# Swapping residues in a minibinder for initiation factor 2 beta

The target is translation initiation factor 2 subunit beta from Methanocella.

Target sequence: MDYDSLLNRGKAELPKSVKSKARFEVPAARVRLEGKKTVIENFGDICDRLNRDPDTVAKYLLREIGTAGTRTDGRITLTGVFSSEQIDAAVHQFVDAYVMCNVCHLPDTRMVKEKRTTTLVCEACGARYPVKTIR

Starting minibinder: NEEEEHYELAIDLFRYFLKRAKKYKDTPEYRYYRDLAWAEFRKFIGGSRDREVIKSFLEKLFKLMREFARAIRRRRRRRQ

Co-folded model of the target and the binder:
């Protein structure tokens, strides 16, 4: 198969959403205020984009923001009033610490739990290094 | 920059394949083809960004995609 045919087939296989110019883009948090609580309506989508377990992301977010919360149907409800900017900052901090490889700078990583340590393993370059365990 | 766009397309296709293959994450077929695809991807990102390298990677990736699809079809027939 020639080069142009391979490229055209590849383009045909990809959905339009994958063809965006931003290859690794974290969705901005969609925030709705409900009295004195903050609902992140697209929390599940954020976790899916990060390829991370929602319990892990939620635990980090709640600790970083300093509040309590409850997950339901791809949403998370936080106690207290928080801006989307505060939430996005916490998510970006999570990405920098637990998703992006510090060697090759690709997001193709996974977390491996051991007894007292958590290791970030990069699938792209093979780097392995400890990261702070989320409590 | 045309080669760079093609390089990025190849990366997008690779990640898309792995994302779809993850639907079968509890199968040995997923683990086998995931590991093969990553091995080829590592060679690809370690190489130059010329057409020959991109072509070679795309050919190997499409081969893996076909073999995975065939393997999953066989599994479904046995597990029915």
């Amino acid at each position: 198969m020639d080069y142009d045919s391979l490229l055209n087939r590849g383009k045909a296989e990809l959905p339009k959403s994958v063809k965006s110019k931003a290859r690794f883009e974290v969705p901005a948090a969609r925030v709705r205020l409900e009295g004195k609580k903050t609902v992140i309506e697209n929390f599940g989508d954020i976790c899916d984009r990060l390829n991370r377990d929602p319990d892990t992301v939620a635990k980090y977010l709640l600790r970083e923001i300093g509040t309590a919360g409850t997950r339901t149907d791809g949403r998370i409800t936080l106690t207290g009033v928080f801006s989307s900017e505060q939430i996005d900052a916490a998510v970006h901090q999570f990405v920098d610490a637990y998703v992006m490889c510090n060697v090759c700078h690709l997001p193709d990583t996974r977390m491996v739990k051991e007894k007292r340590t958590t290791t970030l393993v990069c699938e792209a370059c093979g780097a392995r290094y400890p990261v702070k365990t989320i409590r | 920059n045309e080669e760079e766009e093609h390089y990025e397309l190849a990366i997008d296709l690779f990640r898309y394949f792995l994302k779809r293959a993850k639907k079968y994450k509890d199968t040995p077929e997923y683990r086998y083809y995931r590991d093969l695809a990553w091995a080829e991807f590592r060679k690809f990102i370690g190489g130059s960004r010329d057409r020959e390298v991109i072509k070679s990677f795309l050919e190997k990736l499409f081969k893996l995609m076909r073999e995975f699809a065939r393997a999953i079809r066989r599994r479904r027939r046995r597990r029915q």

All structures and outcomes here are computed rather than measured, so they may be mistaken.

1. Problem: The starting design, our first incumbent, has no reliable pose on the target, so its contacts are unknown. What does H to Y at position 6, in binder helix 1, do? Solution: The mutant ranks lower. It also lacks a clear pose, so no contact explains the drop.

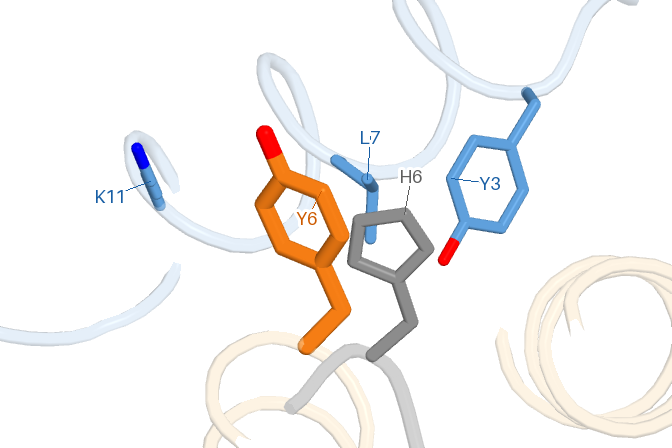
H to Y at position 6, with the old side chain gray, the new one orange and target Y3, L7 and K11 blue. In every panel, a dashed line is a polar contact in that particular model; the text counts only contacts that most of the models share.

2. Problem: What about K to I at position 55, trading a positive charge in helix 3 for a branched hydrophobic group? Solution: This ranks lower, with a placement too uncertain to show why.

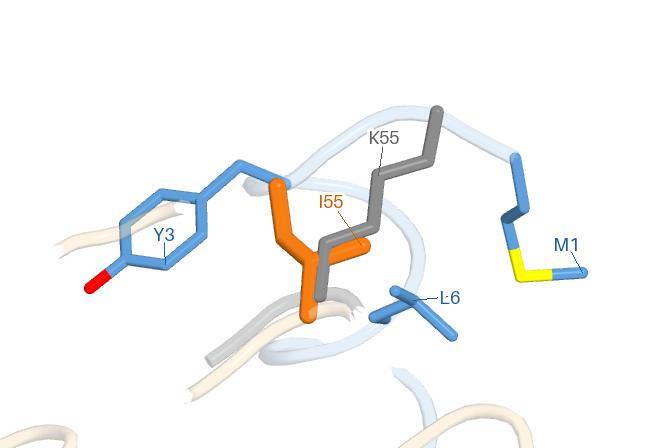
K to I at position 55, with target M1, Y3 and L6.

3. Problem: E to K at position 8 reverses a charge in helix 1, while R to L at position 51 removes one from helix 3. How do they fare? Solution: The pair ranks below the incumbent. No dependable pose emerges, and either swap could be responsible.

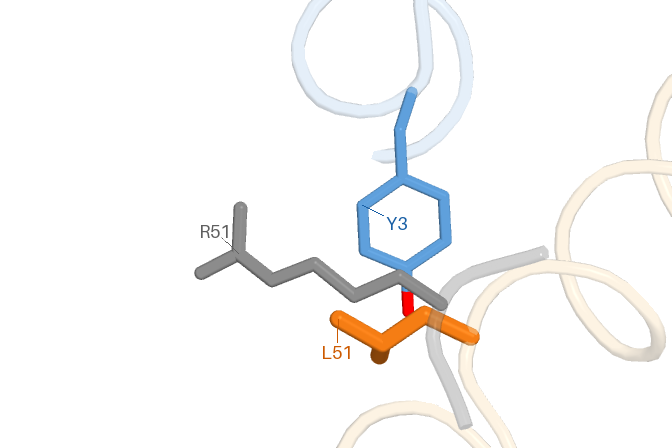
R to L at position 51, with target Y3.

4. Problem: What if two charged residues in helix 1 become rings, through D to W at position 12 and R to H at position 15? Solution: The rank falls, and there are no trustworthy contacts to interpret.

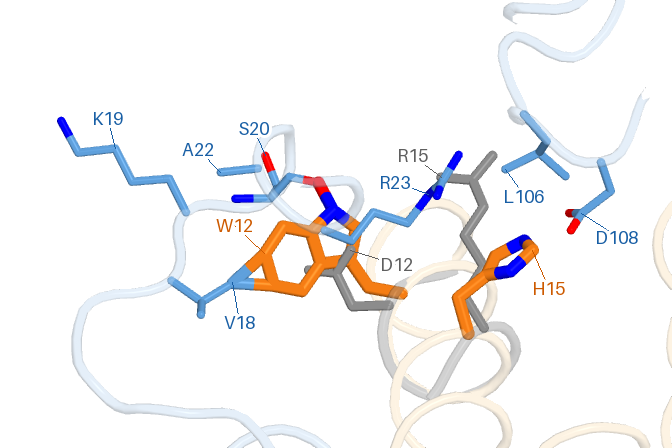
D to W at position 12 and R to H at position 15, with target residues including V18, R23, L106 and D108.

5. Problem: Does helix 1 benefit from the aromatic swaps H to F at position 6 and L to Y at position 9? Solution: Together they rank lower, and the docking stays unresolved.

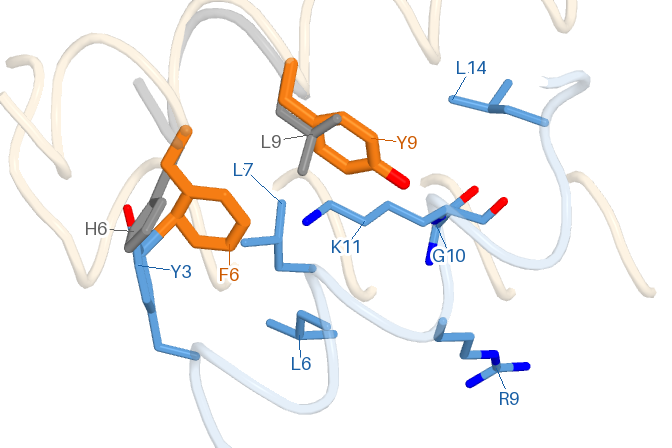
H to F at position 6 and L to Y at position 9, with target residues including Y3, L7 and L14.

6. Problem: I to L at position 54 only moves a side-chain branch in helix 3. Does that matter? Solution: The rank is about the same and the pose remains uncertain. The incumbent stays.

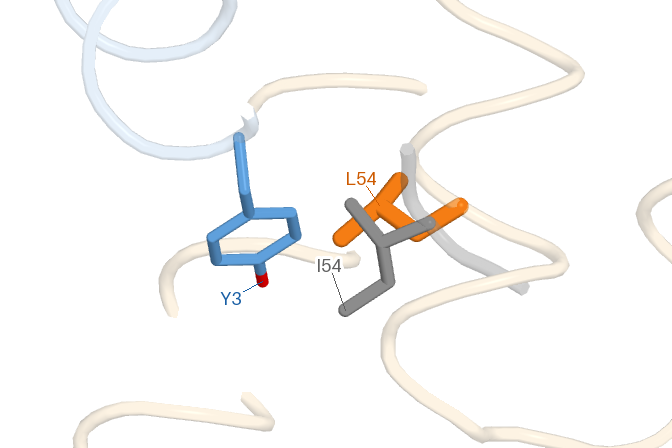
I to L at position 54, with target Y3.

7. Problem: H to D at position 6 adds an acid, and R to P at position 49 puts a rigid residue in a loop. What follows? Solution: The mutant roughly ties with the incumbent, still without a clear placement. Neither swap is kept.

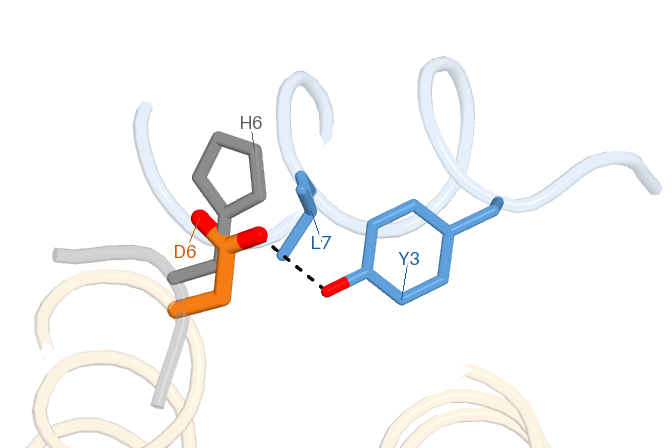
H to D at position 6, with target Y3 and L7.

8. Problem: How does helix 3 respond to losing positive charge through R to M at position 51 and K to T at position 55? Solution: A lower rank results, with no reliable interface to suggest a cause.

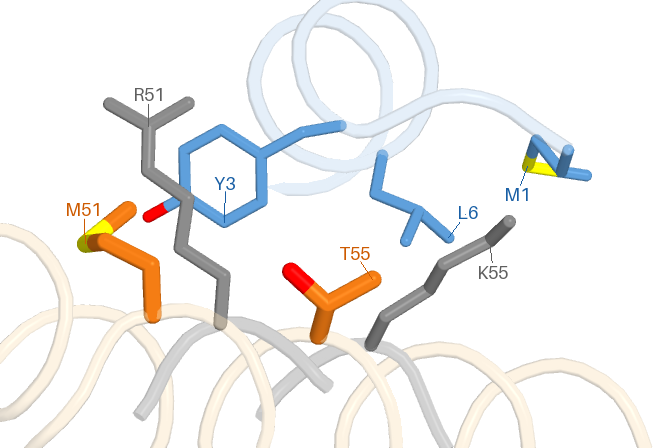
R to M at position 51 and K to T at position 55, with target M1, Y3 and L6.

9. Problem: What happens when H to F at position 6 joins the shortening swap R to S at position 51? Solution: This mutant ranks lower and has no settled pose. Every mutant with F or Y at position 6 has dropped, which may mean those rings suit it poorly.

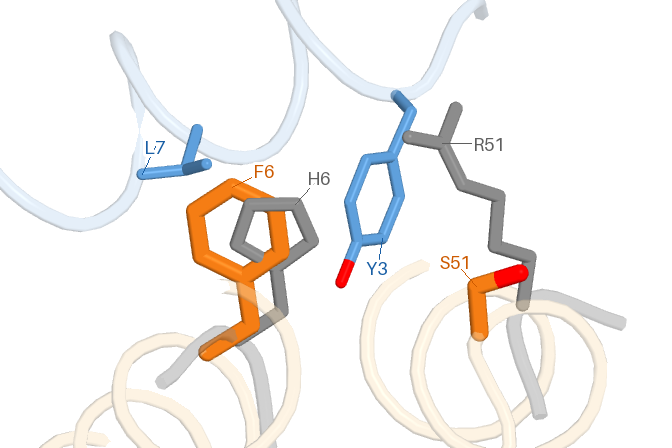
H to F at position 6 and R to S at position 51, with target Y3 and L7.

10. Problem: Does E to Y at position 8, replacing an acid with a polar ring, make a difference? Solution: The rank hardly moves, the docking remains doubtful, and the swap is dropped.

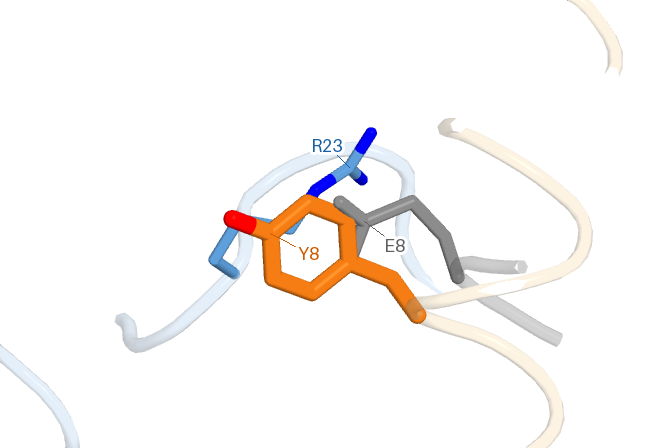
E to Y at position 8, with target R23.

11. Problem: R to D at position 66 and A to R at position 69 rearrange the charges of helix 3, where no contacts are known. What is the effect? Solution: The mutant ranks higher and becomes the incumbent. It has a credible pose, with salt bridges from binder D66 to target R9 and from binder R69 to target E13. The new charges plausibly complement that pair, which sits one turn apart on a target helix, although R69 also lies near the like-charged R9. Neither swap can be credited alone.

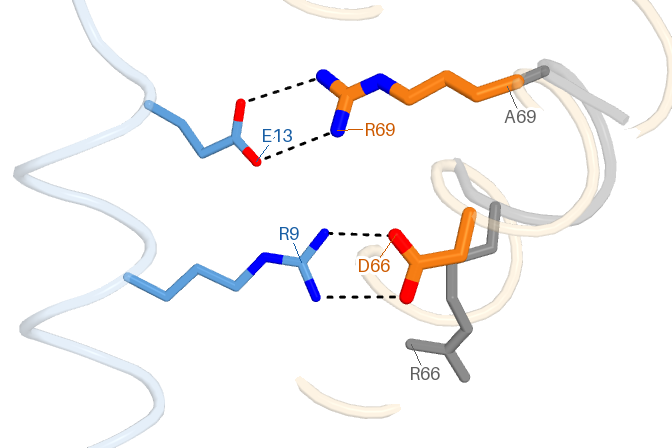
R to D at position 66 and A to R at position 69, with target R9 and E13.

12. Problem: Binder D12 rests against target L14. Binder R42, in helix 2, forms a salt bridge with target E123 and hydrogen-bonds to its backbone. What do D to N at position 12 and R to E at position 42 do? Solution: They rank lower, and the pose becomes uncertain again. An acid facing E123 may be repelled, though the swap at position 12 could contribute.

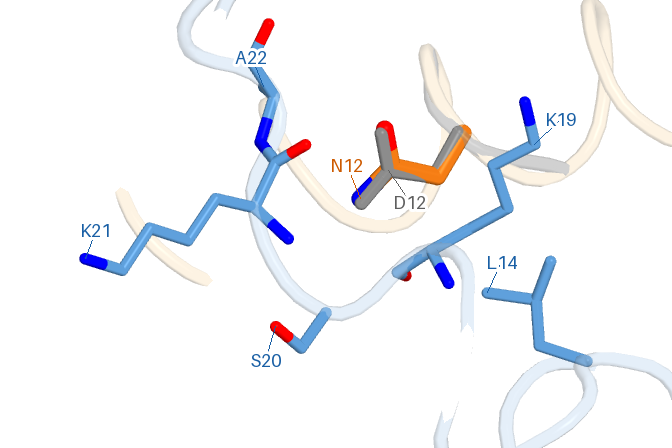
D to N at position 12, overlaid on the incumbent's pose, with target L14 and K19 through A22.

13. Problem: Binder W38, in helix 2, lies against target D108, E123 and A124. How does the smaller, polar side chain from W to Q at position 38 fare? Solution: It ranks far higher and is carried forward. Q38 hydrogen-bonds to the backbone of target E123 and touches A124 and C125. Binder I11 and R15 now meet target L106, and binder F14 meets A124. Lost are the contacts of binder R15 with target P107 and binder I45 with L106, plus binder R42's bond to the E123 backbone. Glutamine probably lets this target loop settle differently while offering its backbone a polar partner.

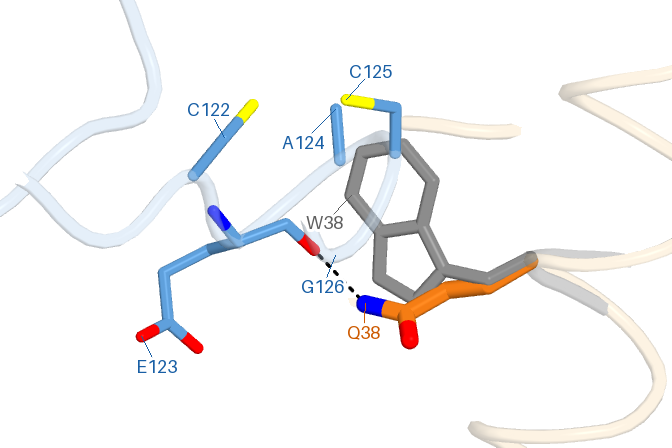
W to Q at position 38, with the old binder overlaid on the new pose, beside target C122 through G126.

14. Problem: Binder E8 forms a salt bridge with target R23, and binder Q38 bonds to the target's E123 backbone. What comes of E to K at position 8 with Q to L at position 38? Solution: The mutant ranks far lower. K8 puts a positive charge beside R23, and L38 touches target C125 but makes no hydrogen bond. Binder F14 and F41 lose contacts with that loop, while binder E5 gains a bridge to R23. Both repulsion and a loosened loop contact are plausible causes.

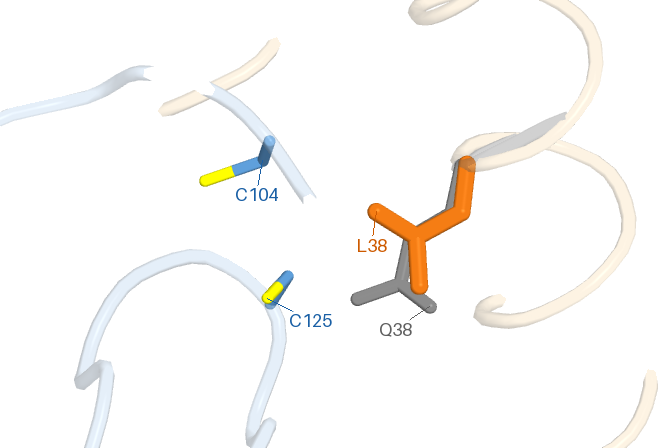
Q to L at position 38, with the old binder overlaid on the new pose, beside target C104 and C125.

15. Problem: Binder D12 touches target L14 and pairs with target R23, while binder K19 only grazes target D108. What about D to F at position 12 and K to R at position 19? Solution: The rank is essentially unchanged, so the incumbent stays. F12 leans on target A22, and R19 still only brushes D108. Binder M65 gains a contact with target E13 as binder L9 loses target L7, so gains and losses may cancel.

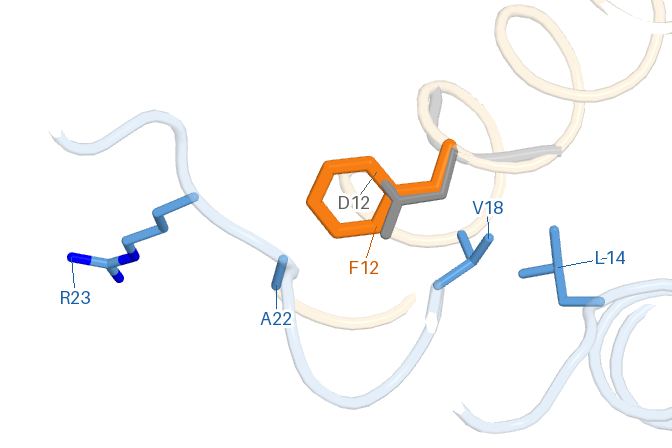
D to F at position 12, with target L14, V18, A22 and R23.

16. Problem: Binder K25, in a loop, has no lasting target contact, whereas binder Q38 engages target E123, A124 and C125. How do K to E at position 25 and Q to F at position 38 compare? Solution: They rank far below the incumbent. E25 finds no steady partner, and F38 lies against target D108 and E123 without the hydrogen bond. Binder I11 and R15 leave target L106, and binder F14 leaves A124. The contacts resemble those seen with tryptophan, suggesting that a bulky ring fits poorly here, though the swaps are not separated.

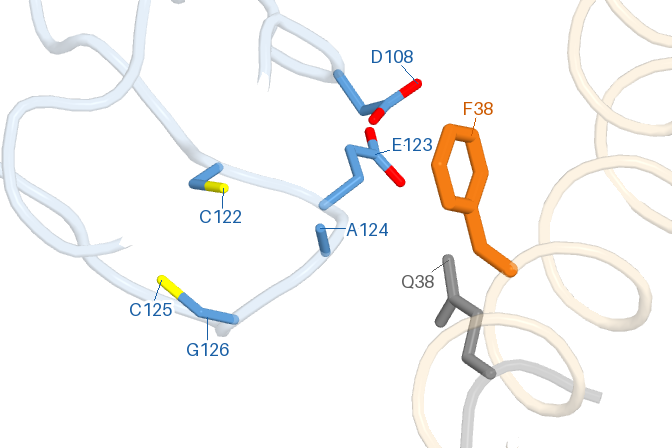
Q to F at position 38, with target D108 and C122 through G126.

17. Problem: Binder H6 hydrogen-bonds to target Y3 and sits against Y3 and L7, while binder F14 touches target A124. What do H to D at position 6 and F to H at position 14 bring? Solution: The mutant ranks higher, and both swaps are kept. D6 preserves the old contacts. H14 still touches A124 and adds a hydrogen bond to its backbone, while binder Q38 loses its A124 contact. The new bond is a likely reason, but H14 is never tested alone.

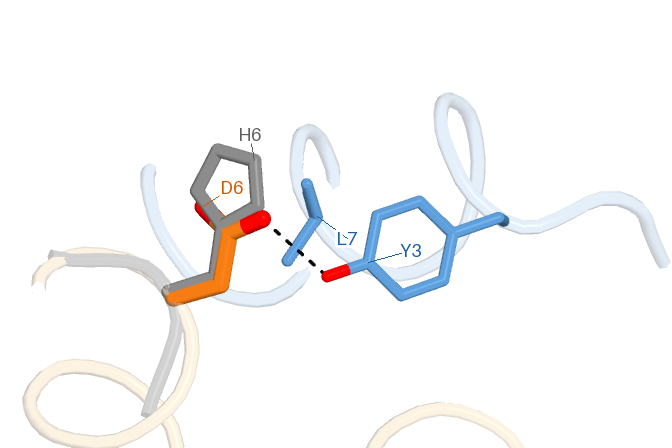
H to D at position 6, with target Y3 and L7.

18. Problem: Binder K22 forms a salt bridge with target E123 near the like-charged target R110. Binder F41 nestles against target C104, L106, A124 and C125. What follows from K to R at position 22 and F to L at position 41? Solution: The mutant ranks about level and is not kept. R22 touches E123 without the bridge, L41 retains only A124 and C125, and binder R15 picks up target P107. The contacts do not clearly explain why the losses cost so little.

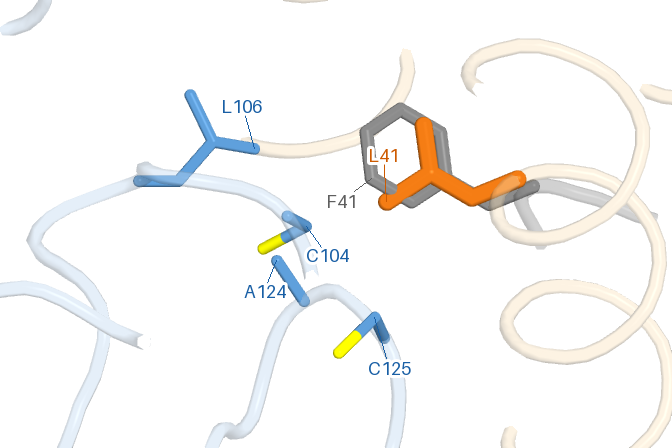
F to L at position 41, with target C104, L106, A124 and C125.

The best design is mutant 17, which carries D6, H14, Q38, D66 and R69. It ranks far higher than the start and has a confidently predicted interface.

Final sequence: NEEEEDYELAIDLHRYFLKRAKKYKDTPEYRYYRDLAQAEFRKFIGGSRDREVIKSFLEKLFKLMDEFRRAIRRRRRRRQ

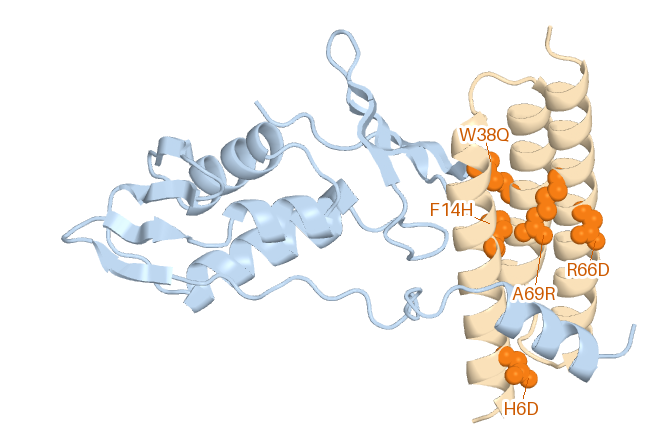
The final complex, with the target pale blue, the binder pale orange and side chains that differ from the start as orange spheres.

The predictions favor a binder that covers two target patches. Along the target's N-terminal helix and the loop after it, hydrophobic binder residues L9, L13, Y16, I54, L58 and F62 cover a strip including target Y3, L6, L7, G10 and L14. Binder D6 hydrogen-bonds to Y3, and an acid at binder position 66 with a base at 69 complements target R9 and E13.

At the target's cysteine-bearing loops, the predictions favor modestly sized polar side chains that reach the backbone: binder Q38 for target E123 and, less certainly, binder H14 for target A124. Binder R42 likewise bonds to target C125. Around them, binder I11, L18, F41 and I45 supply hydrophobic contact, while binder R15 and K22 pair with target D108 and E123.

The clearest thing to avoid is an aromatic or hydrophobic residue at binder position 38. Paired swaps also caution against a positive charge at 8 and an acid at 42. F or Y at 6 and the removal of positive charge at 51 or 55 accompany lower ranks too, though only in designs without a reliable pose.